User: The target is a bacterial RelE/StbE family addiction module toxin.

Target sequence: MEYIRKIKVFKTYYKEFYLAQTPEVRTKIDYVIELIKQLDRVPKSYFKQIEGVSGLFEIRVEYAGNIYRIFCCNDEGQLVILFNGFQKKSQKTPSDEIKRAKAIMNEYFNSKKG

Starting nanobody: QVQLQESGGGLVQPGGSLRLSCAASGFTVINYYMSWVRQAPGEGREWVSTISKRTGIEWYADSVEGRFTIARDNVKNTLYLLMDSLKSDDTAVYYCARGEWTRRGLEVDYWGQGTQVTVSS

The predicted pose of the binder on its target:
């Protein structure tokens, strides 16, 4: 299958999250990223827009009963930019994580001006 | 047995370009984090770039972002570093490395011999 999306990272945000995970979790994250690169329509179980924050999306990963979220945005040229991620450990709203992701997304698009 | 052999280094003027190659044997490069690390005379080792196993996501040090490109050829089992807009600060021995990329840094299990890059007028 040809890739229909290109993945890039912005600064160290994704790296810090990714390298904190076990090899098994990283393998599952990689599998989901490969699907996002290949599938014309990515199921919402893997890729979903964040309600209330225009342009912000989450990559959704589950492994061994644990839930992980990676925030990202789309950019021109079928480009997906990876930001921060976290492990969902409680039923508390992840508002602080969404606020952080929104700030990173703003930083990304501001860095392109100029 | 695992081996990494770098090549492509040399003398180049500022603003010039070079392509470094790292031929790998004894393993398949797409199954590992593959990295370039450089060491200038009298300095410690400086991480330059890493390409993710399988997905091929590329990471770069701030000092080289936008100028260097890491790549791999899975058929030739070879890692590359394409260097553009070279500066005198890029002068160093460049090493190919295989290892785990962790929060503590790159945990290298195999190093190449290195190839010298010299940027000088």
């Amino acid at each position: 299958m040809e890739y229909i999306r290109k993945i890039k990272v912005f600064k160290t945000y994704y790296k810090e999250f990714y390298l904190a995970q076990t090899p098994e979790v990283r393998t599952k994250i990689d599998y989901v990223i490969e699907l996002i690169k290949q599938l014309d329509r990515v199921p919402k179980s893997y890729f979903k827009q964040i309600e209330g924050v225009s342009g912000l999306f989450e990559i959704r990963v589950e492994y061994a009963g644990n839930i992980y979220r990676i925030f990202c945005c789309n950019d021109e040229g079928q480009l997906v930019i990876l930001f921060n991620g976290f492990q969902k450990k409680s039923q508390k709203t992840p508002s602080d994580e969404i606020k952080r992701a929104k700030a990173i997304m703003n930083e990304y698009f501001n860095s392109k001006k100029g | 047995q695992v081996q990494l052999q770098e090549s492509g280094g040399g003398l180049v003027q500022p603003g010039g370009s070079l392509r470094l190659s790292c031929a790998a044997s004894g393993f398949t490069v797409i199954n590992y984090y593959m990295s370039w690390v450089r060491q200038a005379p009298g300095e410690g080792r400086e991480w330059v770039s890493t390409i993710s196993k399988r997905t091929g996501i590329e990471w770069y040090a701030d000092s080289v972002e936008g100028r260097f490109t890491i790549a791999r050829d899975n058929v030739k089992n070879t890692l590359y570093l394409l260097m553009d807009s070279l500066k005198s600060d890029d002068t160093a021995v460049y090493y190919c490395a295989r290892g785990e990329w962790t929060r503590r840094g790159l945990e290298v299990d195999y190093w190449g011999q290195g190839t010298q890059v010299t940027v000088s007028s």

All structures and outcomes here are model predictions rather than experimental measurements.

Numbering each chain sequentially, what does the binder mutation T55->D do?

Model: It is predicted to be harmful. In CDR2, T55 rests against target D30 and makes a backbone hydrogen bond with target K37. The mutant has no reliable pose, but aspartate plausibly repels the like-charged D30.

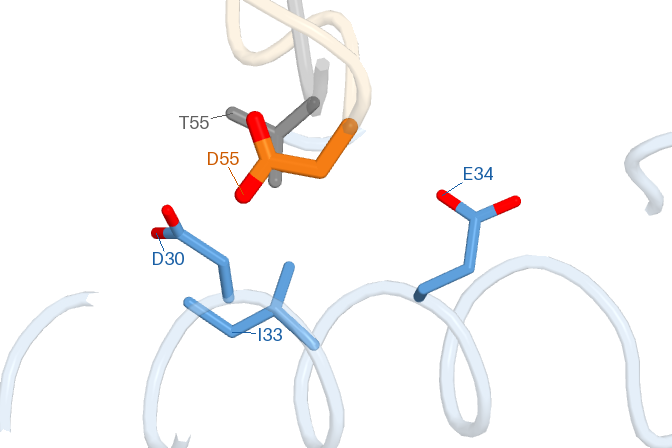
T55->D beside target D30, I33 and E34, with the old side chain gray, the new one orange and target residues blue. Dashes in these pictures mark polar contacts in a single prediction; some don't hold up in repeat predictions, and the text doesn't count them.

User: What about R103->G in CDR3?

Model: This is computed to be unfavorable. R103 lies against target A20, and glycine has no side chain to offer there. Added loop flexibility could also matter, though the mutant's placement is uncertain.

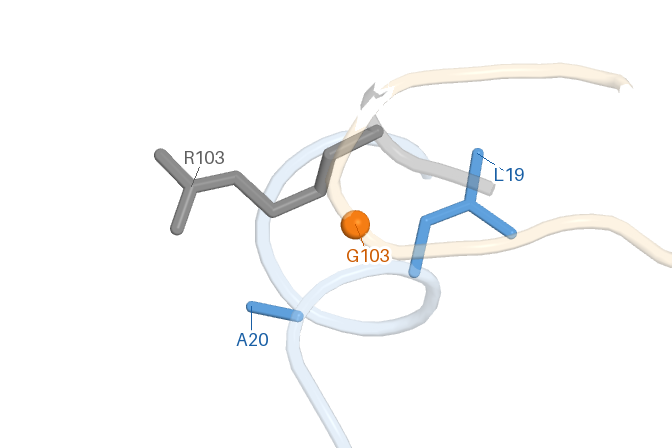
R103->G, overlaid on the baseline pose, near target L19 and A20.

User: And W101->V with R103->Y?

Model: The pair is predicted to destabilize the complex. W101 in CDR3 covers target K15 and L19, while R103 meets target A20 on the same helix. The new contacts are unresolved. Valine may be too small to cover that surface, but either mutation could be responsible.

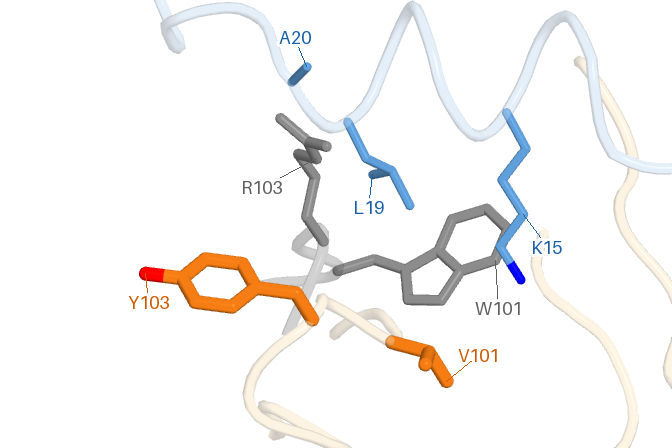
W101->V and R103->Y with target K15, L19 and A20.

User: How do T55->H and W59->V fare?

Model: Together they are predicted to be harmful. W59 in CDR2 spans target V9, Y14 and K15. Valine would offer less nonpolar surface, and histidine might crowd target D30, although there is no dependable pose to confirm either idea.

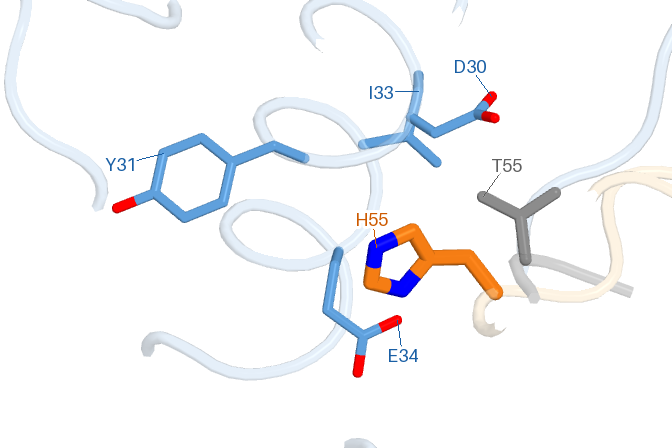
T55->H among target D30, Y31, I33 and E34.

User: What happens with Y33->A in CDR1?

Model: The mutation is computed to be unfavorable, so the starting design remains the baseline. Y33 hydrogen-bonds to target Y18. The mutant cannot be placed reliably, but alanine lacks both the hydroxyl and the ring that positions it.

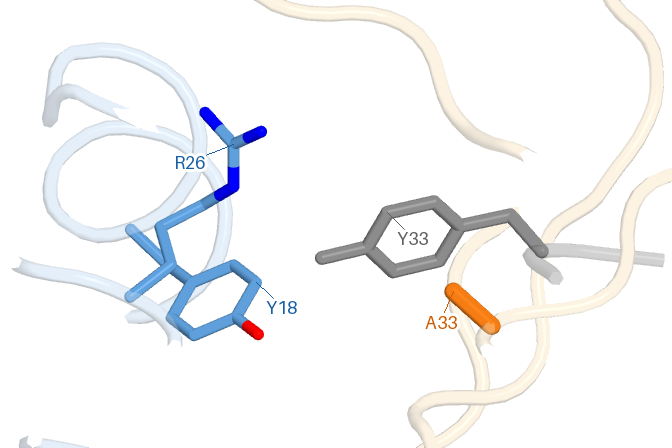
Y33->A near target Y18 and R26.

User: What about T102->S in CDR3?

Model: It is predicted to be helpful, and this mutant becomes the baseline. Serine keeps threonine's hydroxyl and drops its methyl group. Both residues only graze target L19, so the contacts do not explain the gain.

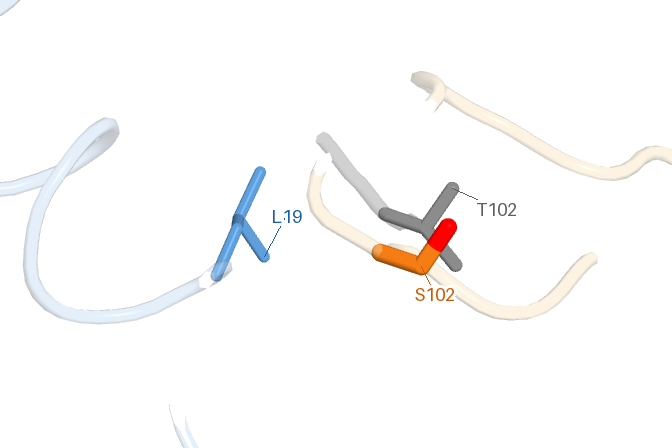
T102->S beside target L19.

User: And T55->A with S102->G?

Model: These are predicted to destabilize the complex greatly. Baseline T55 fits against target D30, I33 and E34 and keeps its backbone bond to K37, while S102 brushes target L19. No clear pose emerges. Alanine may fill its site poorly, and glycine may loosen CDR3.

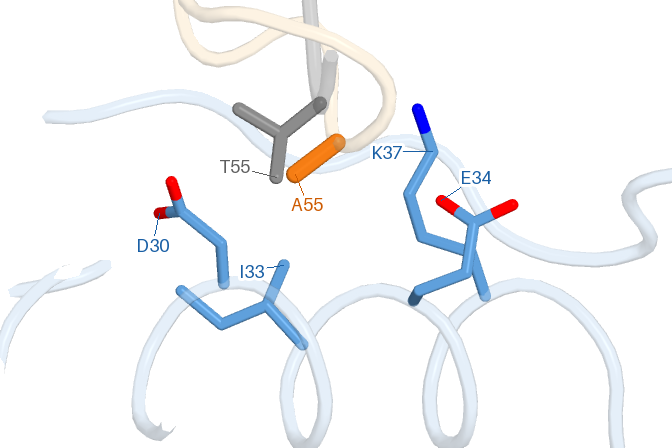
T55->A with target D30, I33, E34 and K37.

User: What do Y33->G and R103->N do?

Model: The combination is computed to be strongly unfavorable. Y33 both hydrogen-bonds to and leans against target Y18, whereas R103 only skims target L19 in this baseline. Losing the ring is a plausible cause, but the mutant's pose is uncertain and the effects cannot be separated.

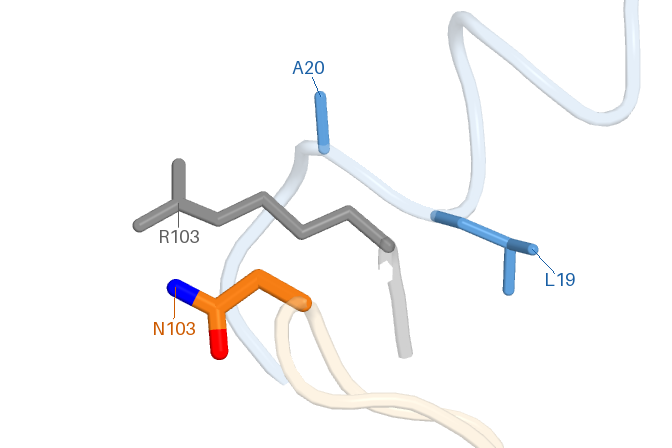
R103->N near target L19 and A20.

User: How about Y33->W with E107->N?

Model: This mutant is predicted to stabilize the complex greatly, and both mutations join S102 in the baseline. W33 presses against target Y18 without tyrosine's hydrogen bond, perhaps compensating with its broader ring. Position 107 in CDR3 has no persistent target contact before or after. Elsewhere, binder W59 trades target Y14 for L19, and binder R103 regains target A20. Neither mutation can be credited alone.

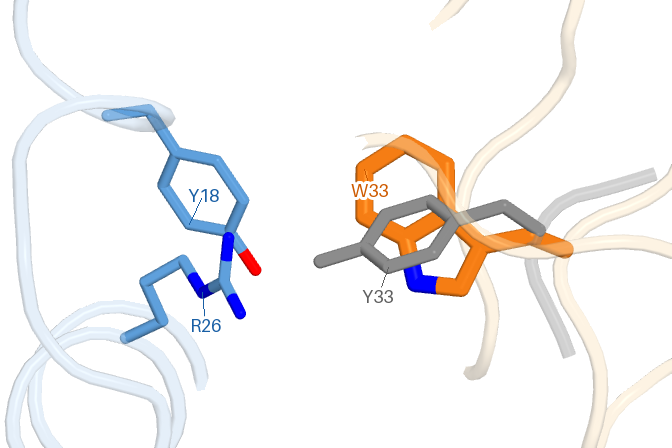
Y33->W beside target Y18 and R26.

User: What follows from T55->Q and W59->M?

Model: They are predicted to be very harmful. Baseline W59 lies across target K15, Y18 and L19, a surface that flexible methionine may cover less well than a flat ring. Glutamine may be too long for the T55 site. The new contacts cannot be assigned.

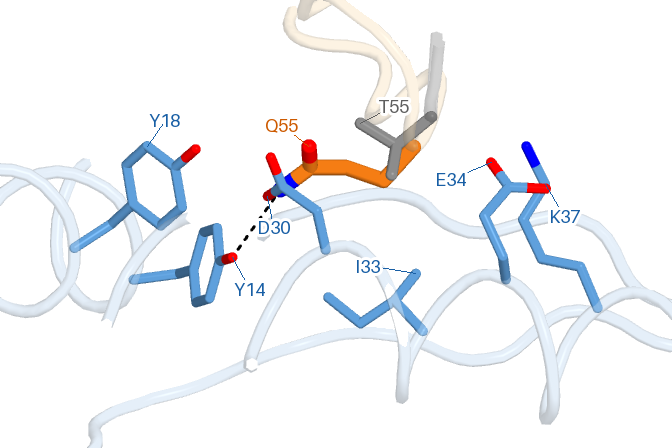
T55->Q with target residues including D30, I33, E34 and K37.

User: And W33->F with I57->K?

Model: This pair is computed to be highly unfavorable. I57 in CDR2 nestles among target I7, Y14 and I33, where burying a charged lysine would probably be costly. Phenylalanine also offers target Y18 a smaller ring than W33 does. Without a trustworthy pose, both explanations remain inferences.

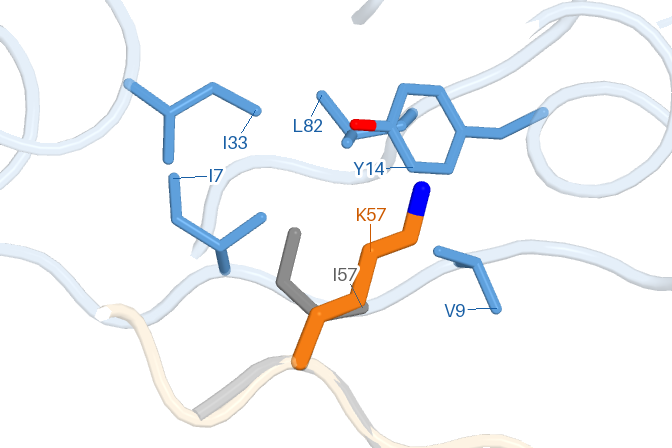
I57->K, overlaid on the baseline pose, among target I7, V9, Y14, I33 and L82.

User: What does T55->S do alone?

Model: It is predicted to destabilize the complex severely. T55 touches target D30, I33 and E34, while the serine mutant has no well-defined pose. Since the hydroxyl is retained, threonine's methyl group probably matters, through packing or by restraining the loop.

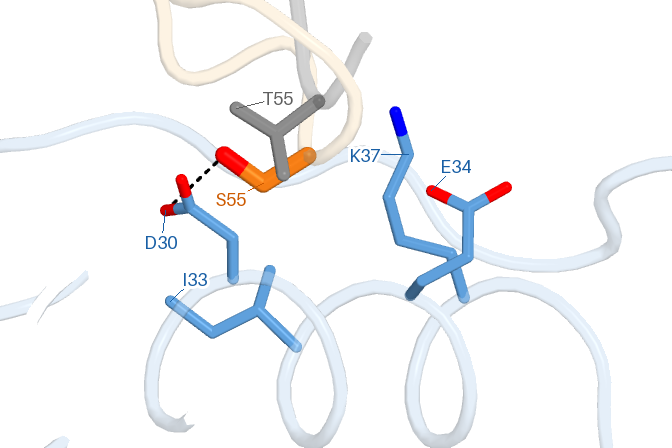
T55->S beside target D30, I33, E34 and K37.

User: How do W33->Y and R103->S compare with the baseline?

Model: They are computed to be strongly unfavorable. Y33 keeps contact with target Y18 and restores the hydrogen bond. S103 keeps target L19 and adds a backbone-to-backbone hydrogen bond there, but loses A20. Binder W59 exchanges target L19 for V9 and Y14, and binder I57 loses Y14. The added hydrogen bonds apparently do not make up for smaller side chains and rearranged packing.

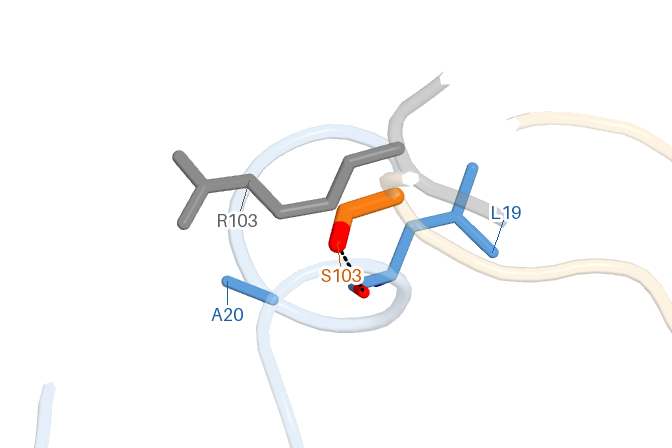
R103->S with target L19 and A20.

User: What about T55->W with I57->A?

Model: This mutant is predicted to be very harmful. Tryptophan may overfill threonine's place against the target helix, while alanine would struggle to reach target I7, Y14 and I33 as isoleucine does. How the mutant sits is unclear.

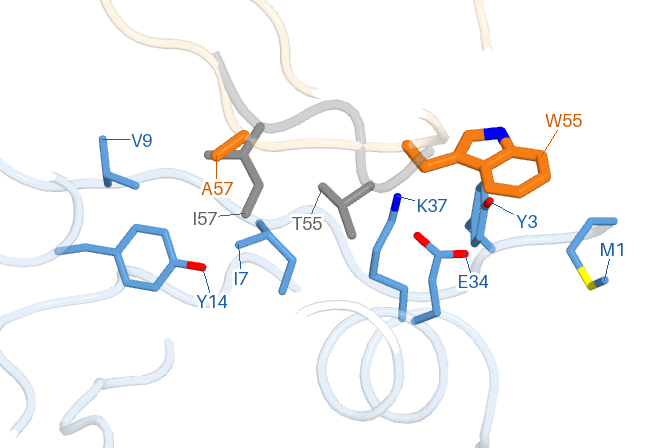
T55->W and I57->A, overlaid on the baseline pose, with target residues including I7, Y14, E34 and K37.

User: And R54->G in CDR2?

Model: It is computed to be highly unfavorable. R54 lightly touches target Y3, E34 and K37, and glycine retains only a faint contact with E34. Such marginal contacts hardly explain so large an effect. Lost attraction to the target's acidic residues, or a floppier CDR2, could contribute.

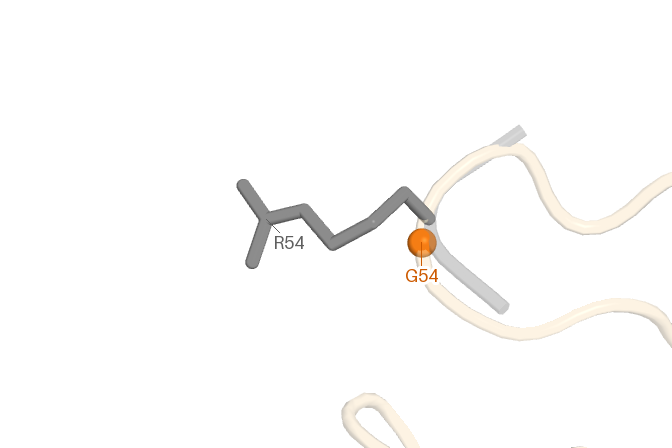
R54->G, with no target residue close enough to be drawn.

User: What does W33->V do?

Model: Valine here is predicted to destabilize the complex greatly. W33 reaches target Y18, but V33 makes no lasting target contact, suggesting that this position needs a large ring. Binder W59 and R103 also lose target L19, though W59 gains target Y14, and binder T55 swaps packing against target E34 for a backbone hydrogen bond.

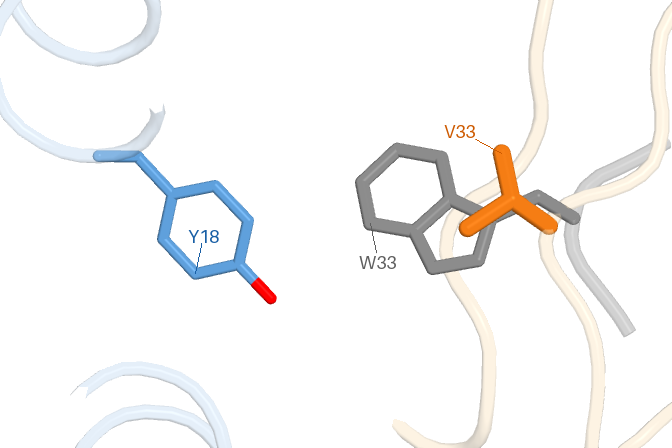
W33->V near target Y18.

User: How about R54->Y with W59->Y?

Model: The pair is predicted to be harmful. Y54 stays peripheral, grazing target D30, E34 and K37. Y59 keeps target K15 and gains V9, but gives up Y18 and L19. Binder I57 loses target I33, and binder R103 loses target L19. A new salt bridge from binder E58 to target K6 seems insufficient to offset the lost packing.

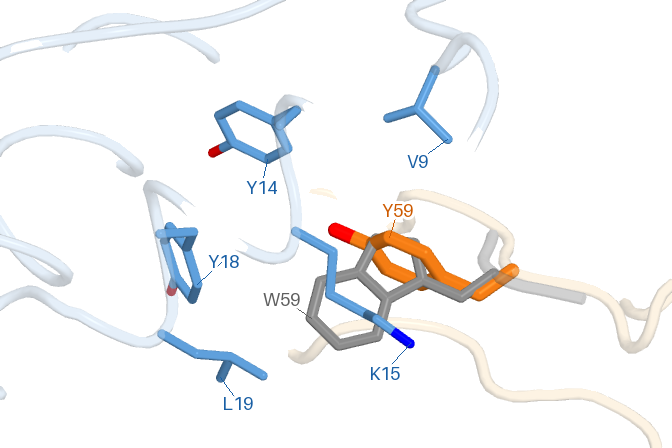
W59->Y among target V9, Y14, K15, Y18 and L19.

User: What happens with W33->K and R54->D?

Model: Together they are predicted to destabilize the complex severely. Lysine replaces the ring resting on target Y18 with a flexible, charged chain. Aspartate reverses the charge at binder position 54 and may repel nearby target E34. The mutant's placement is uncertain, and either mutation could account for the loss.

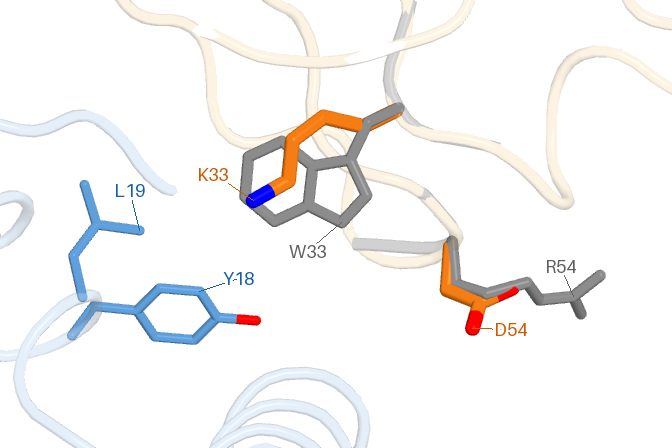
R54->D and W33->K, overlaid on the baseline pose, with target Y18 and L19.

User: And W59->Y with S102->W?

Model: This combination is computed to be strongly unfavorable. It shrinks the ring covering target K15, Y18 and L19 and adds bulk where binder S102 only brushes L19. No reliable pose results. The loss exceeds that of the other Y59 mutant, so W102 may fit poorly, though the two also differ at position 54.

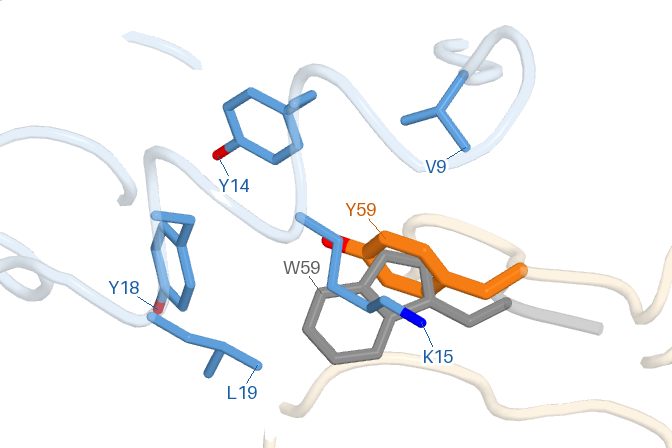
W59->Y beside target V9, Y14, K15, Y18 and L19.

User: Which design ranks highest overall?

Model: The mutant carrying Y33->W, T102->S and E107->N, which is computed to be far more favorable than the start and has a confidently predicted interface.

Final nanobody: QVQLQESGGGLVQPGGSLRLSCAASGFTVINYWMSWVRQAPGEGREWVSTISKRTGIEWYADSVEGRFTIARDNVKNTLYLLMDSLKSDDTAVYYCARGEWSRRGLNVDYWGQGTQVTVSS

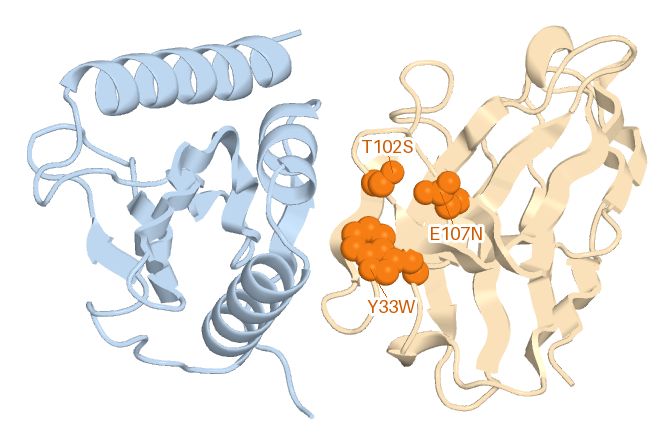
The whole final complex, with the target pale blue, the binder pale orange and the side chains that differ from the start as orange spheres.

User: What does this target want from a binder?

Model: The predictions favor broad aromatic side chains against the target helix bearing K15, Y18 and L19, supplied by binder W33, W59 and W101. The evidence for the latter two comes only from paired mutations. The long side chain of binder R103 extends that coverage to target A20.

In CDR2, they favor nonpolar I57 among target I7, Y14 and I33, again judging from paired mutations, and compact, branched T55 against target D30, I33 and E34, where even serine fares poorly. At the edges, arginine is preferred at binder position 54 and a small serine at 102. N107 is carried along without a separately established role.

The predictions argue against shrinking the tryptophans, resizing T55, placing a charge at 57, putting acidic residues near target D30 and E34, and using glycine at 54 or 103. They also suggest keeping close packing rather than trading it for an extra hydrogen bond or salt bridge.